A binder for this site on the NifU-like protein from Gammaproteobacteria faces mixed chemistry: a short helix presents aromatic and aliphatic side chains right beside acidic ones, and the neighbouring loops expose backbone that needs hydrogen-bond partners once water is displaced. The structures and changes in binding described here are all computed, not measured.

Target sequence: MYNDIIIDNFSDPAHVGDINEPNYEYEIGNPVCGDRIRVQINITNGLIDSARFRAWGCATSVATANIFCASLEGLAPEQLAGRTSSEIEGMLGELEPSQHHCVEILQQLHHRLLSLVGKDCREVMP

Starting minibinder: GPDERSERVRDAAGNEVLVRVKRLTSVGPENDPPMLALIVHREDGSKDMAEMPDVGIDSLTEADLRRIADDPEAFARAIEARLQ

Backbone model:
């Protein structure tokens, strides 16, 4: 059974697609089920102005990637560091046990982007 | 397009239901069997979704779409059982 958050983000995923010459690009995978998600991020004036993804996995993986990308637009990338693990899990709504791998995917999506952003930001921070 | 089909049908109770069938073309590795998502939007605002093997979007009859409108999960399970 799928909750409404998952259904909405799978059925009408506004962030599926590609970015030409993105500022950040990375891919995560789930070696157990073979899911793959590629994320591309464009930044303008220090803010994420677009986030796009391609996903190869189940419906919950597609929905998770769309939820992640939708949550980024308009943020400064460093603001992601303020998201707690509970807040990240809560973005998916209530999941069936068979769907819990999507929490790990969403956490990996966050951690990978923060790692890339952290490398770029370290040289300018006091 | 060829990866999506959308139709309004009436369920067994006579309510109008929007049935969407989407091919999961960005889902799974190249060698996995292709899948369809069956998505249902009901008049009361409730939604349901199920996944099934891709038997061809255009092979689903109007009777199939009414069965999906009634219960997409039950329809998907019936197709899976038939293919096993």
């Amino acid at each position: 059974m799928y909750n409404d958050i998952i259904i909405d983000n799978f059925s009408d995923p506004a962030h599926v697609g590609d970015i030409n010459e993105p500022n950040y690009e990375y891919e995560i995978g789930n070696p157990v089920c073979g899911d793959r998600i590629r994320v591309q991020i464009n930044i303008t004036n220090g803010l994420i102005d677009s986030a796009r993804f391609r996903a190869w996995g189940c419906a919950t993986s597609v929905a998770t990637a769309n939820i992640f990308c939708a949550s980024l637009e308009g943020l400064a990338p460093e603001q992601l560091a303020g998201r707690t693990s509970s807040e990240i899990e809560g973005m998916l709504g209530e999941l069936e046990p068979s769907q819990h791998h999507c929490v790990e995917i969403l956490q990996q999506l966050h951690h990978r982007l923060l790692s890339l952003v952290g490398k770029d930001c370290r040289e300018v921070m006091p | 397009g060829p990866d999506e089909r959308s139709e309004r049908v009436r369920d067994a109770a006579g309510n109008e239901v929007l049935v969407r069938v989407k091919r999961l073309t960005s889902v799974g590795p190249e060698n996995d069997p292709p899948m369809l998502a069956l998505i249902v939007h009901r008049e009361d605002g409730s939604k349901d979704m199920a996944e099934m093997p891709d038997v061809g979007i255009d092979s689903l009859t109007e009777a199939d779409l009414r069965r999906i409108a009634d219960d997409p999960e039950a329809f998907a399970r019936a197709i899976e059982a038939r293919l096993q």

The starting design, our first baseline, lays a β-sheet against the site. Its Leu24, Ala37, Ile39 and Met49 gather around target Phe10. Binder Arg20 and Lys47 form salt bridges with target Asp12 and Asp8, respectively. Binder Arg20 and Lys22 hydrogen-bond to the backbone of target Ser11, and Glu51 to that of target Ala59.

We begin with Ile39Leu, on the binder's third strand: predicted to be a neutral change. Leucine rests against target Phe10 and Ser11 just as isoleucine does, so either shape seems acceptable. New contacts elsewhere, including binder Val27 against target Trp56, bring no net gain, and the baseline keeps isoleucine.

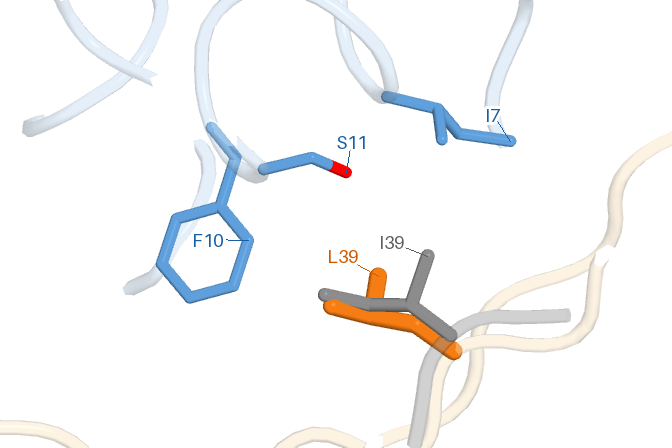
Ile39Leu beside target Ile7, Phe10 and Ser11, with the old side chain gray, the new one orange and target residues blue. Each close-up shows one of several predicted models, with close polar atoms joined by dashes; the text counts only contacts that most of the models share.

Between the baseline and the Met49Trp variant, the better predicted binder is the baseline, by far. From the fourth strand, methionine fits against target Tyr2, Ile7 and Phe10. With tryptophan the binder cannot be placed reliably, perhaps because a rigid indole is too bulky for a space that suits a flexible chain.

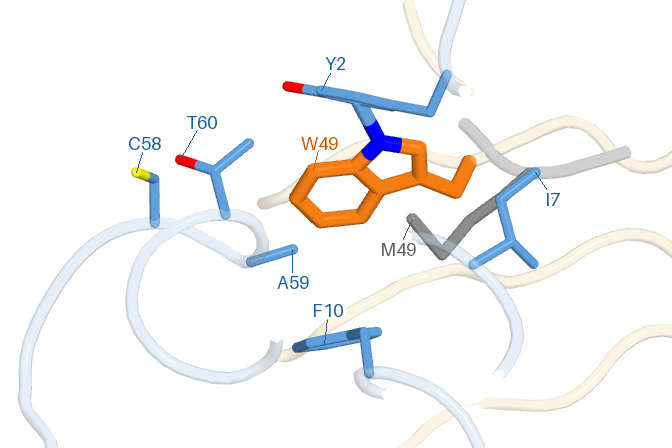
Met49Trp among target Tyr2, Ile7, Phe10 and Ala59.

The effect of Lys22Ser with Ser26Val is predicted to be weaker binding. Lys22, on the second strand, bonds to the backbone of target Ser11, while loop residue Ser26 has no lasting partner. Serine is probably too short to stand in for lysine, but the variant has no dependable pose and the swaps cannot be separated.

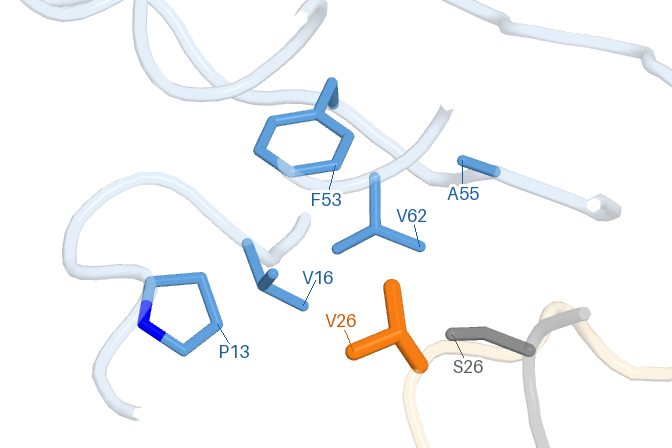
Ser26Val with target Pro13, Val16, Phe53, Ala55 and Val62.

As for Arg20Pro with Val27Met, the pair lowers predicted affinity. Proline gives up arginine's links to target Ser11 and Asp12 and, lacking an amide hydrogen, may also unsettle the second strand. In the binder's loop, methionine settles against target Val62, which valine only grazes, but that apparently does not compensate.

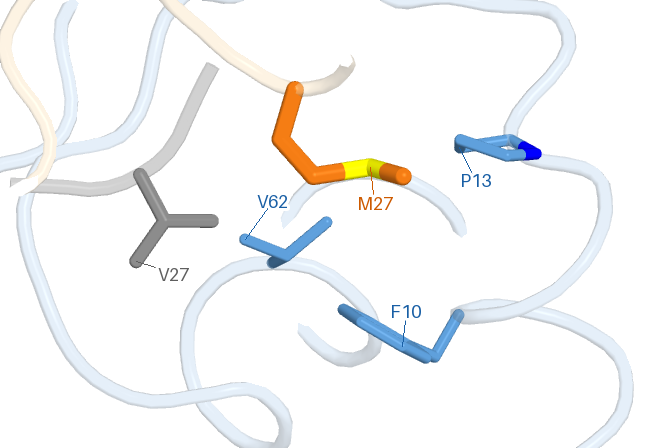
Val27Met near target Phe10, Pro13 and Val62, with the old binder laid onto the new pose.

Thr25Ser, in that same loop: expected to be a better binder. Threonine makes no consistent contact, whereas serine lies against target Trp56 and forms a backbone-to-backbone hydrogen bond with target Gly57. Binder Lys22 also gains a bond to the backbone of target Phe10. Losing threonine's methyl branch plausibly lets the two loops approach more closely. This variant becomes the baseline.

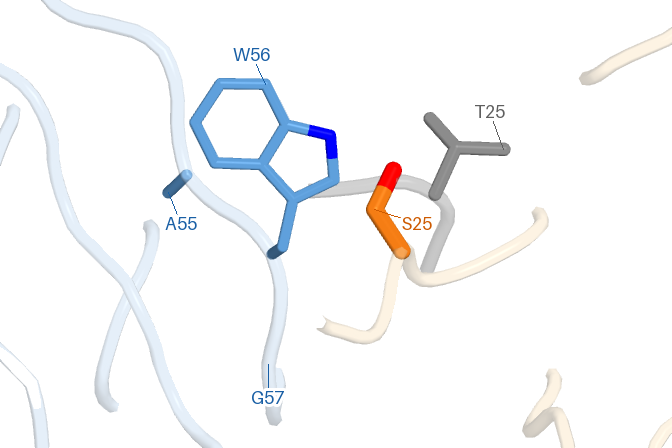
Thr25Ser beside target Ala55, Trp56 and Gly57, with the old binder laid onto the new pose.

Set Arg20Gln with Glu30Asp against this baseline, and the baseline is expected to bind far better. Arg20 touches and hydrogen-bonds to target Ser11 and pairs with Asp12, while Glu30, in a binder loop, has no regular partner. The variant finds no convincing pose. The lost positive charge is the natural suspect, though a double swap cannot establish that.

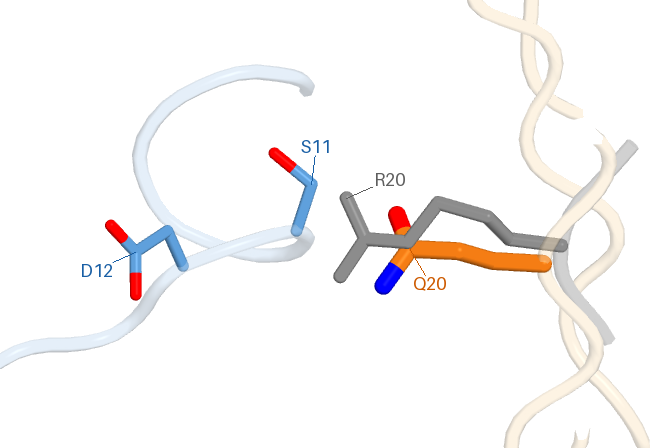
Arg20Gln, from the double swap, with target Ser11 and Asp12.

With Arg20Gln alone, predicted binding gets much weaker. Glutamine only brushes target Ser11, and both the hydrogen bond and the salt bridge disappear. Binder Val27 and Pro29 pick up target Val62 and Trp56, respectively, without making up the difference. This swap is thus enough for a large loss, presumably because glutamine is shorter and uncharged.

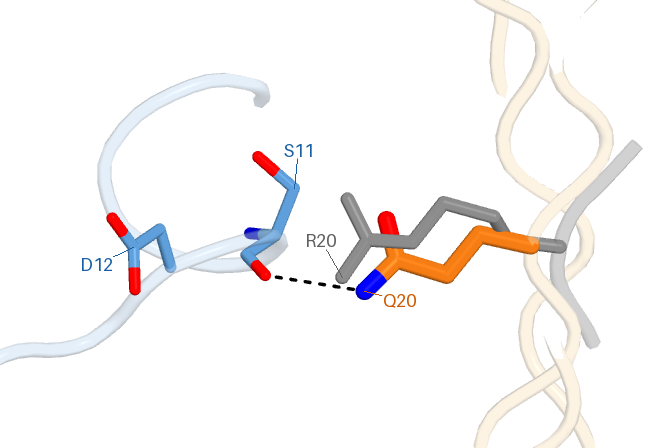
Arg20Gln alone, facing target Ser11 and Asp12.

Turning to Arg20His, the swap weakens modelled affinity. Histidine also just skims target Ser11 and makes no salt bridge to Asp12, and the same Val27 and Pro29 contacts appear in the binder's loop. A short, mostly neutral ring seems a poor substitute for arginine. The contacts do not explain why it costs less than glutamine.

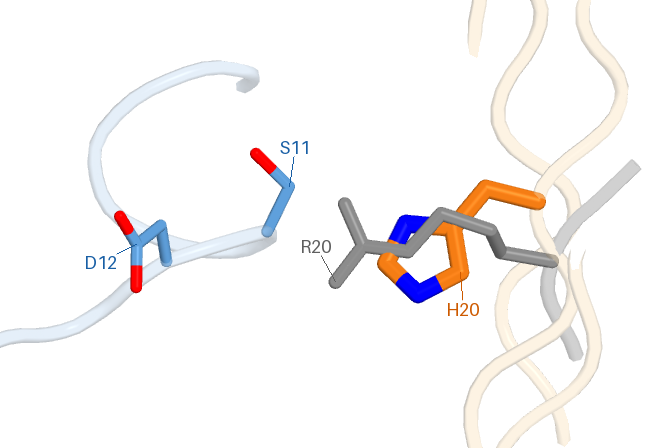
Arg20His next to target Ser11 and Asp12.

Lys22Phe with Asp32Ala: predicted to be a worse binder. The phenyl ring lies against target Phe10 and Ser11 but cannot donate lysine's hydrogen bonds to their backbone. In the binder's loop, alanine removes a negative charge close to target Asp35. That should be welcome, so I suspect the missing hydrogen bonds outweigh it.

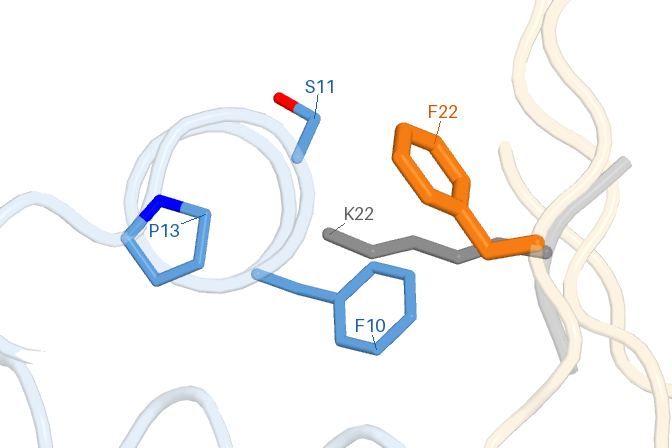
Lys22Phe against target Phe10, Ser11 and Pro13.

Of the baseline and a variant carrying Asp3Ser and His41Glu, the better computed binder is the baseline. Binder position 3, in a loop, has no settled contact either way, and position 41, on the third strand, loses a glancing touch on target Ser11. The pose shifts: binder Ser26, Val27 and Pro29 engage target Arg54, Ala55 and Trp56, while Arg20 and Lys22 lose their bonds to the backbones of target Ser11 and Phe10, respectively. Repulsion between glutamate and the acidic helix may contribute.

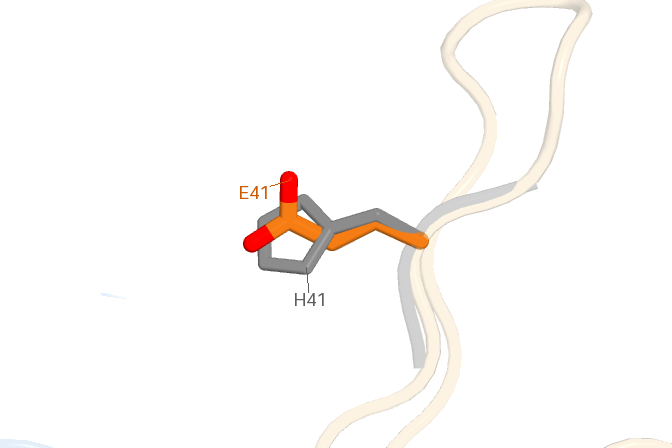
His41Glu, with the old binder laid onto the new pose and no target residue near enough to draw.

The expected effect of Ser25Arg is that binding weakens. The backbone bond to target Gly57 survives, as it requires no side-chain atoms, but the contact with target Trp56 goes. Taken with the threonine result, this suggests that the loop position suits a small residue.

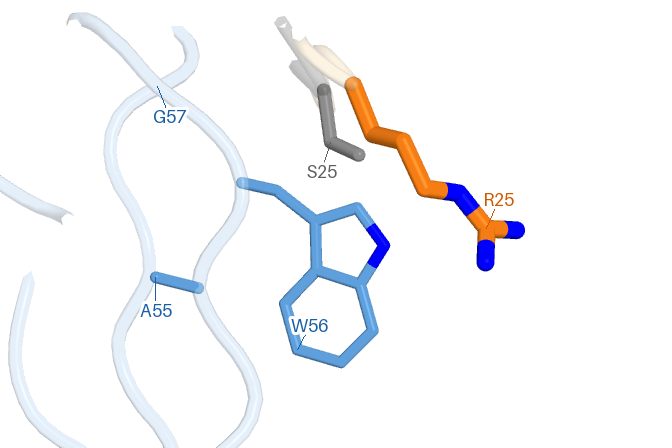
Ser25Arg alongside target Ala55, Trp56 and Gly57.

As for Arg20Ser with Ser25Asp, predicted affinity falls sharply. Serine at position 20 holds neither target Ser11 nor Asp12. Aspartate at 25 loses the bond to target Gly57 and only grazes Ala55 and Trp56, perhaps because a carboxylate is costly to strip of water. Two separate attachments suffer at once, and their shares are unknown.

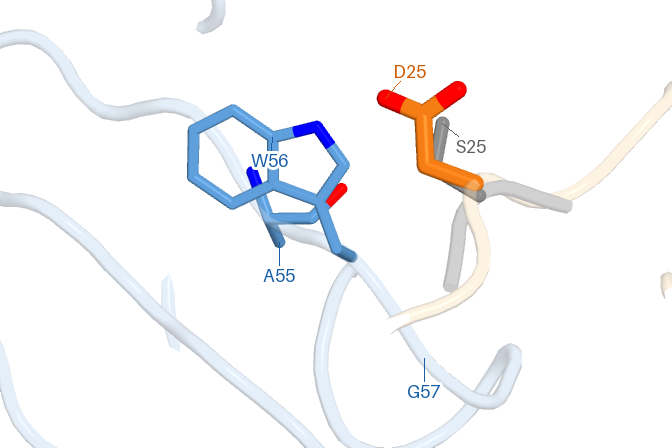
Ser25Asp near target Ala55, Trp56 and Gly57.

Asp32Ser with Ala37Ser: modelled as a much worse binder. Ser32 sheds the like charge near target Asp35 and lightly touches Trp56. Ser37, on the third strand, still meets target Phe10, but the pose shifts and binder Pro29 comes against target Trp56. A hydroxyl in the hydrophobic cluster around that phenyl ring is a plausible cause, though it is not tested alone.

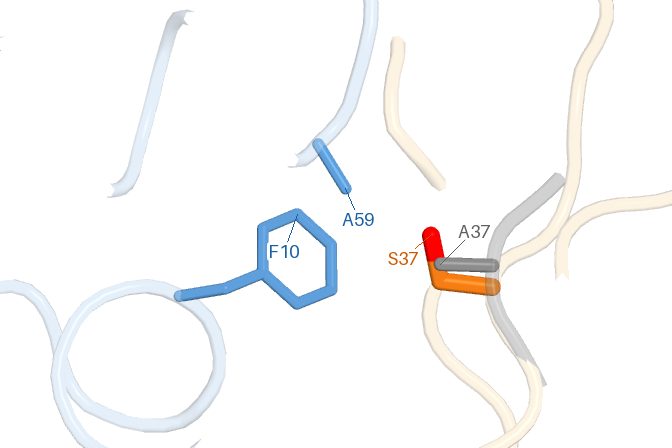
Ala37Ser with target Phe10 and Ala59.

Between the baseline and the Arg20Asn, Lys22Val variant, the prediction strongly favors the baseline. Both long, positive side chains of the second strand are replaced, and no trustworthy pose emerges. Asparagine and valine presumably cannot reproduce their bonds to the backbone of target Phe10 and Ser11, and neither can form a salt bridge with Asp12.

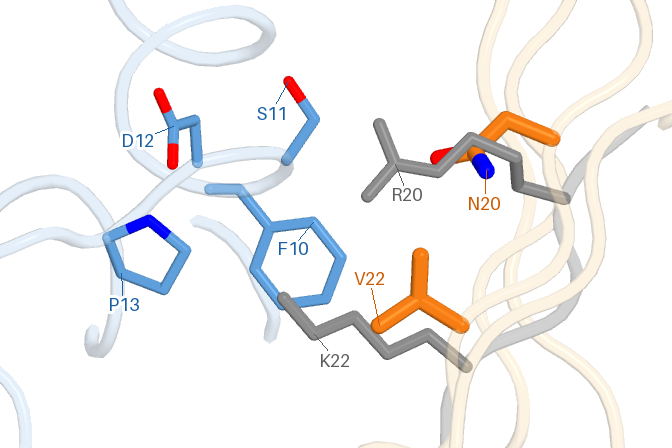
Lys22Val and Arg20Asn opposite target Phe10, Ser11, Asp12 and Pro13.

The effect of Leu24Val with Asp48Tyr is predicted to be stronger binding. In the loop, valine keeps leucine's contacts with target Phe10 and Cys58 but drops Ala59. On the fourth strand, tyrosine only grazes target Ile7, as aspartate does, while neighbouring binder Lys47 gains contact with target Asp4. Removing a negative charge near the acidic helix may help, but the contacts give no clear explanation. Both swaps enter the baseline.

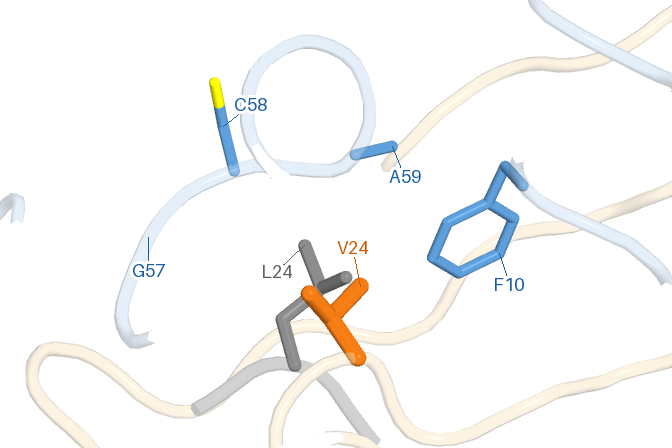
Leu24Val among target Phe10, Gly57, Cys58 and Ala59.

Returning to Arg20Gln on this new baseline, the swap greatly weakens computed affinity. This time glutamine touches target Ser11 and keeps the hydrogen bond to its backbone, and binder Ser25 regains contact with target Trp56. What is missing is the salt bridge to target Asp12, which points to charge as arginine's main contribution.

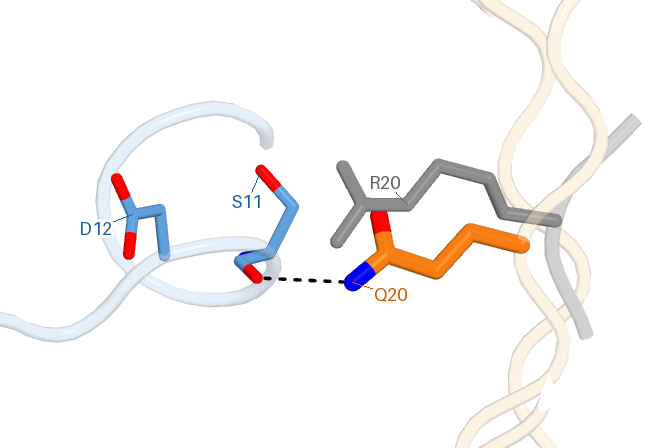
Arg20Gln beside target Ser11 and Asp12.

Val24Leu with Ala37Val: expected to be a better binder. The restored leucine now lies against target Gly57 and Cys58, leaving Phe10, while Val37 offers that ring a larger hydrophobic group than alanine does. Binder Ser25 recovers its backbone bond to target Gly57, and Val27 settles against target Trp56. Valine may fill the space by Phe10 and free leucine for the target's loop, though neither swap is isolated. Both are carried forward.

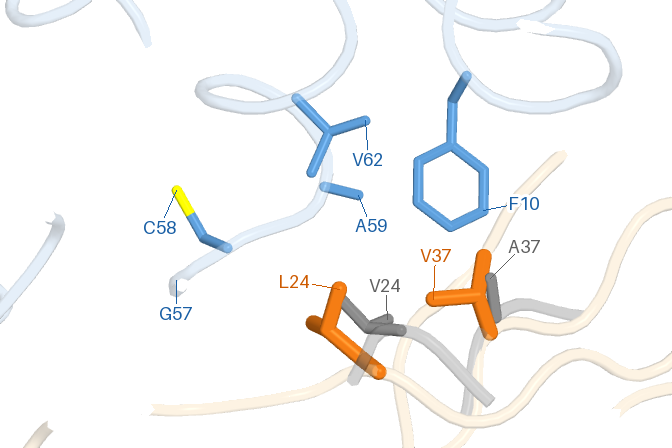
Val24Leu and Ala37Val with target Phe10, Gly57, Cys58, Ala59 and Val62.

Compare Leu24Ile plus Lys47Arg with the baseline, and the baseline is by far the better predicted binder. Leu24 contacts target Gly57 and Cys58, while Lys47 runs along target Asp4 and Ile7 and pairs with Asp8. The variant cannot be placed with confidence. Both swaps preserve chemical class, so shape may be the trouble, whether isoleucine's β-branch or arginine's broader tip.

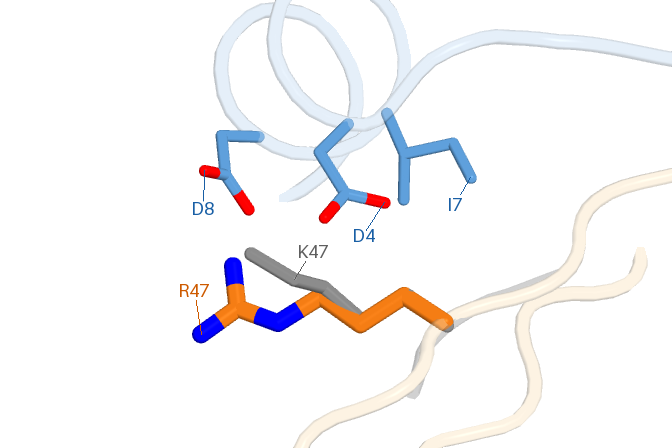
Lys47Arg near target Asp4, Ile7 and Asp8, with the variant laid onto the earlier design's pose.

With His41Arg, predicted binding gets neither stronger nor weaker. Histidine has no persistent contact in this baseline, and arginine adds a salt bridge to target Asp8. That carboxylate already has a partner in binder Lys47, which may be why another adds so little. The baseline keeps histidine.

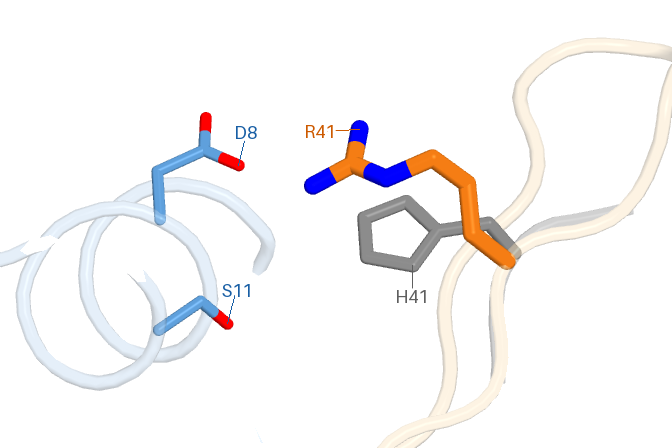
His41Arg with target Asp8 and Ser11.

The best design overall therefore carries Thr25Ser, Ala37Val and Asp48Tyr, with position 24 back at leucine. It is predicted to bind far better than the start, and its interface is modelled with confidence.

Its sequence: GPDERSERVRDAAGNEVLVRVKRLSSVGPENDPPMLVLIVHREDGSKYMAEMPDVGIDSLTEADLRRIADDPEAFARAIEARLQ

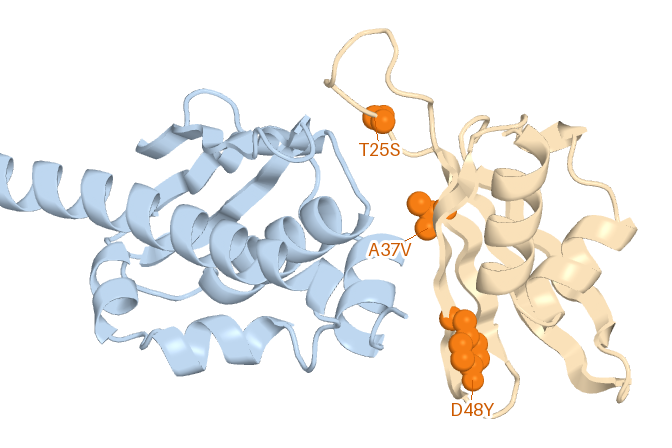
The whole final complex, target pale blue and binder pale orange, with side chains that differ from the start as orange spheres.

For this target, the predictions favor a fitted hydrophobic cluster around its Phe10, flanked by long, positive side chains. On the binder, the cluster takes valine at 37, isoleucine or leucine at 39, and methionine at 49. The best-supported requirement is Arg20, paired with target Asp12. Binder Lys22, bonding to the backbone of target Phe10 and Ser11, and Lys47, paired with target Asp8, also look worth keeping, although they are only changed in double swaps.

Along the target's loop from Trp56 to Cys58, the favored binder has Leu24, a small Ser25 that pairs backbone to backbone, and Val27. Binder Glu51 holds target Ala59 but is never varied, and Tyr48 accompanies a gain without a clear role of its own.

The predictions argue against losing the positive charge at binder position 20, and against tryptophan at 49 or arginine at 25. Less certainly, since these come in pairs, they disfavor an uncharged residue at 22, a hydroxyl at 37, an acid at 25 or 41, and isoleucine at 24 combined with arginine at 47.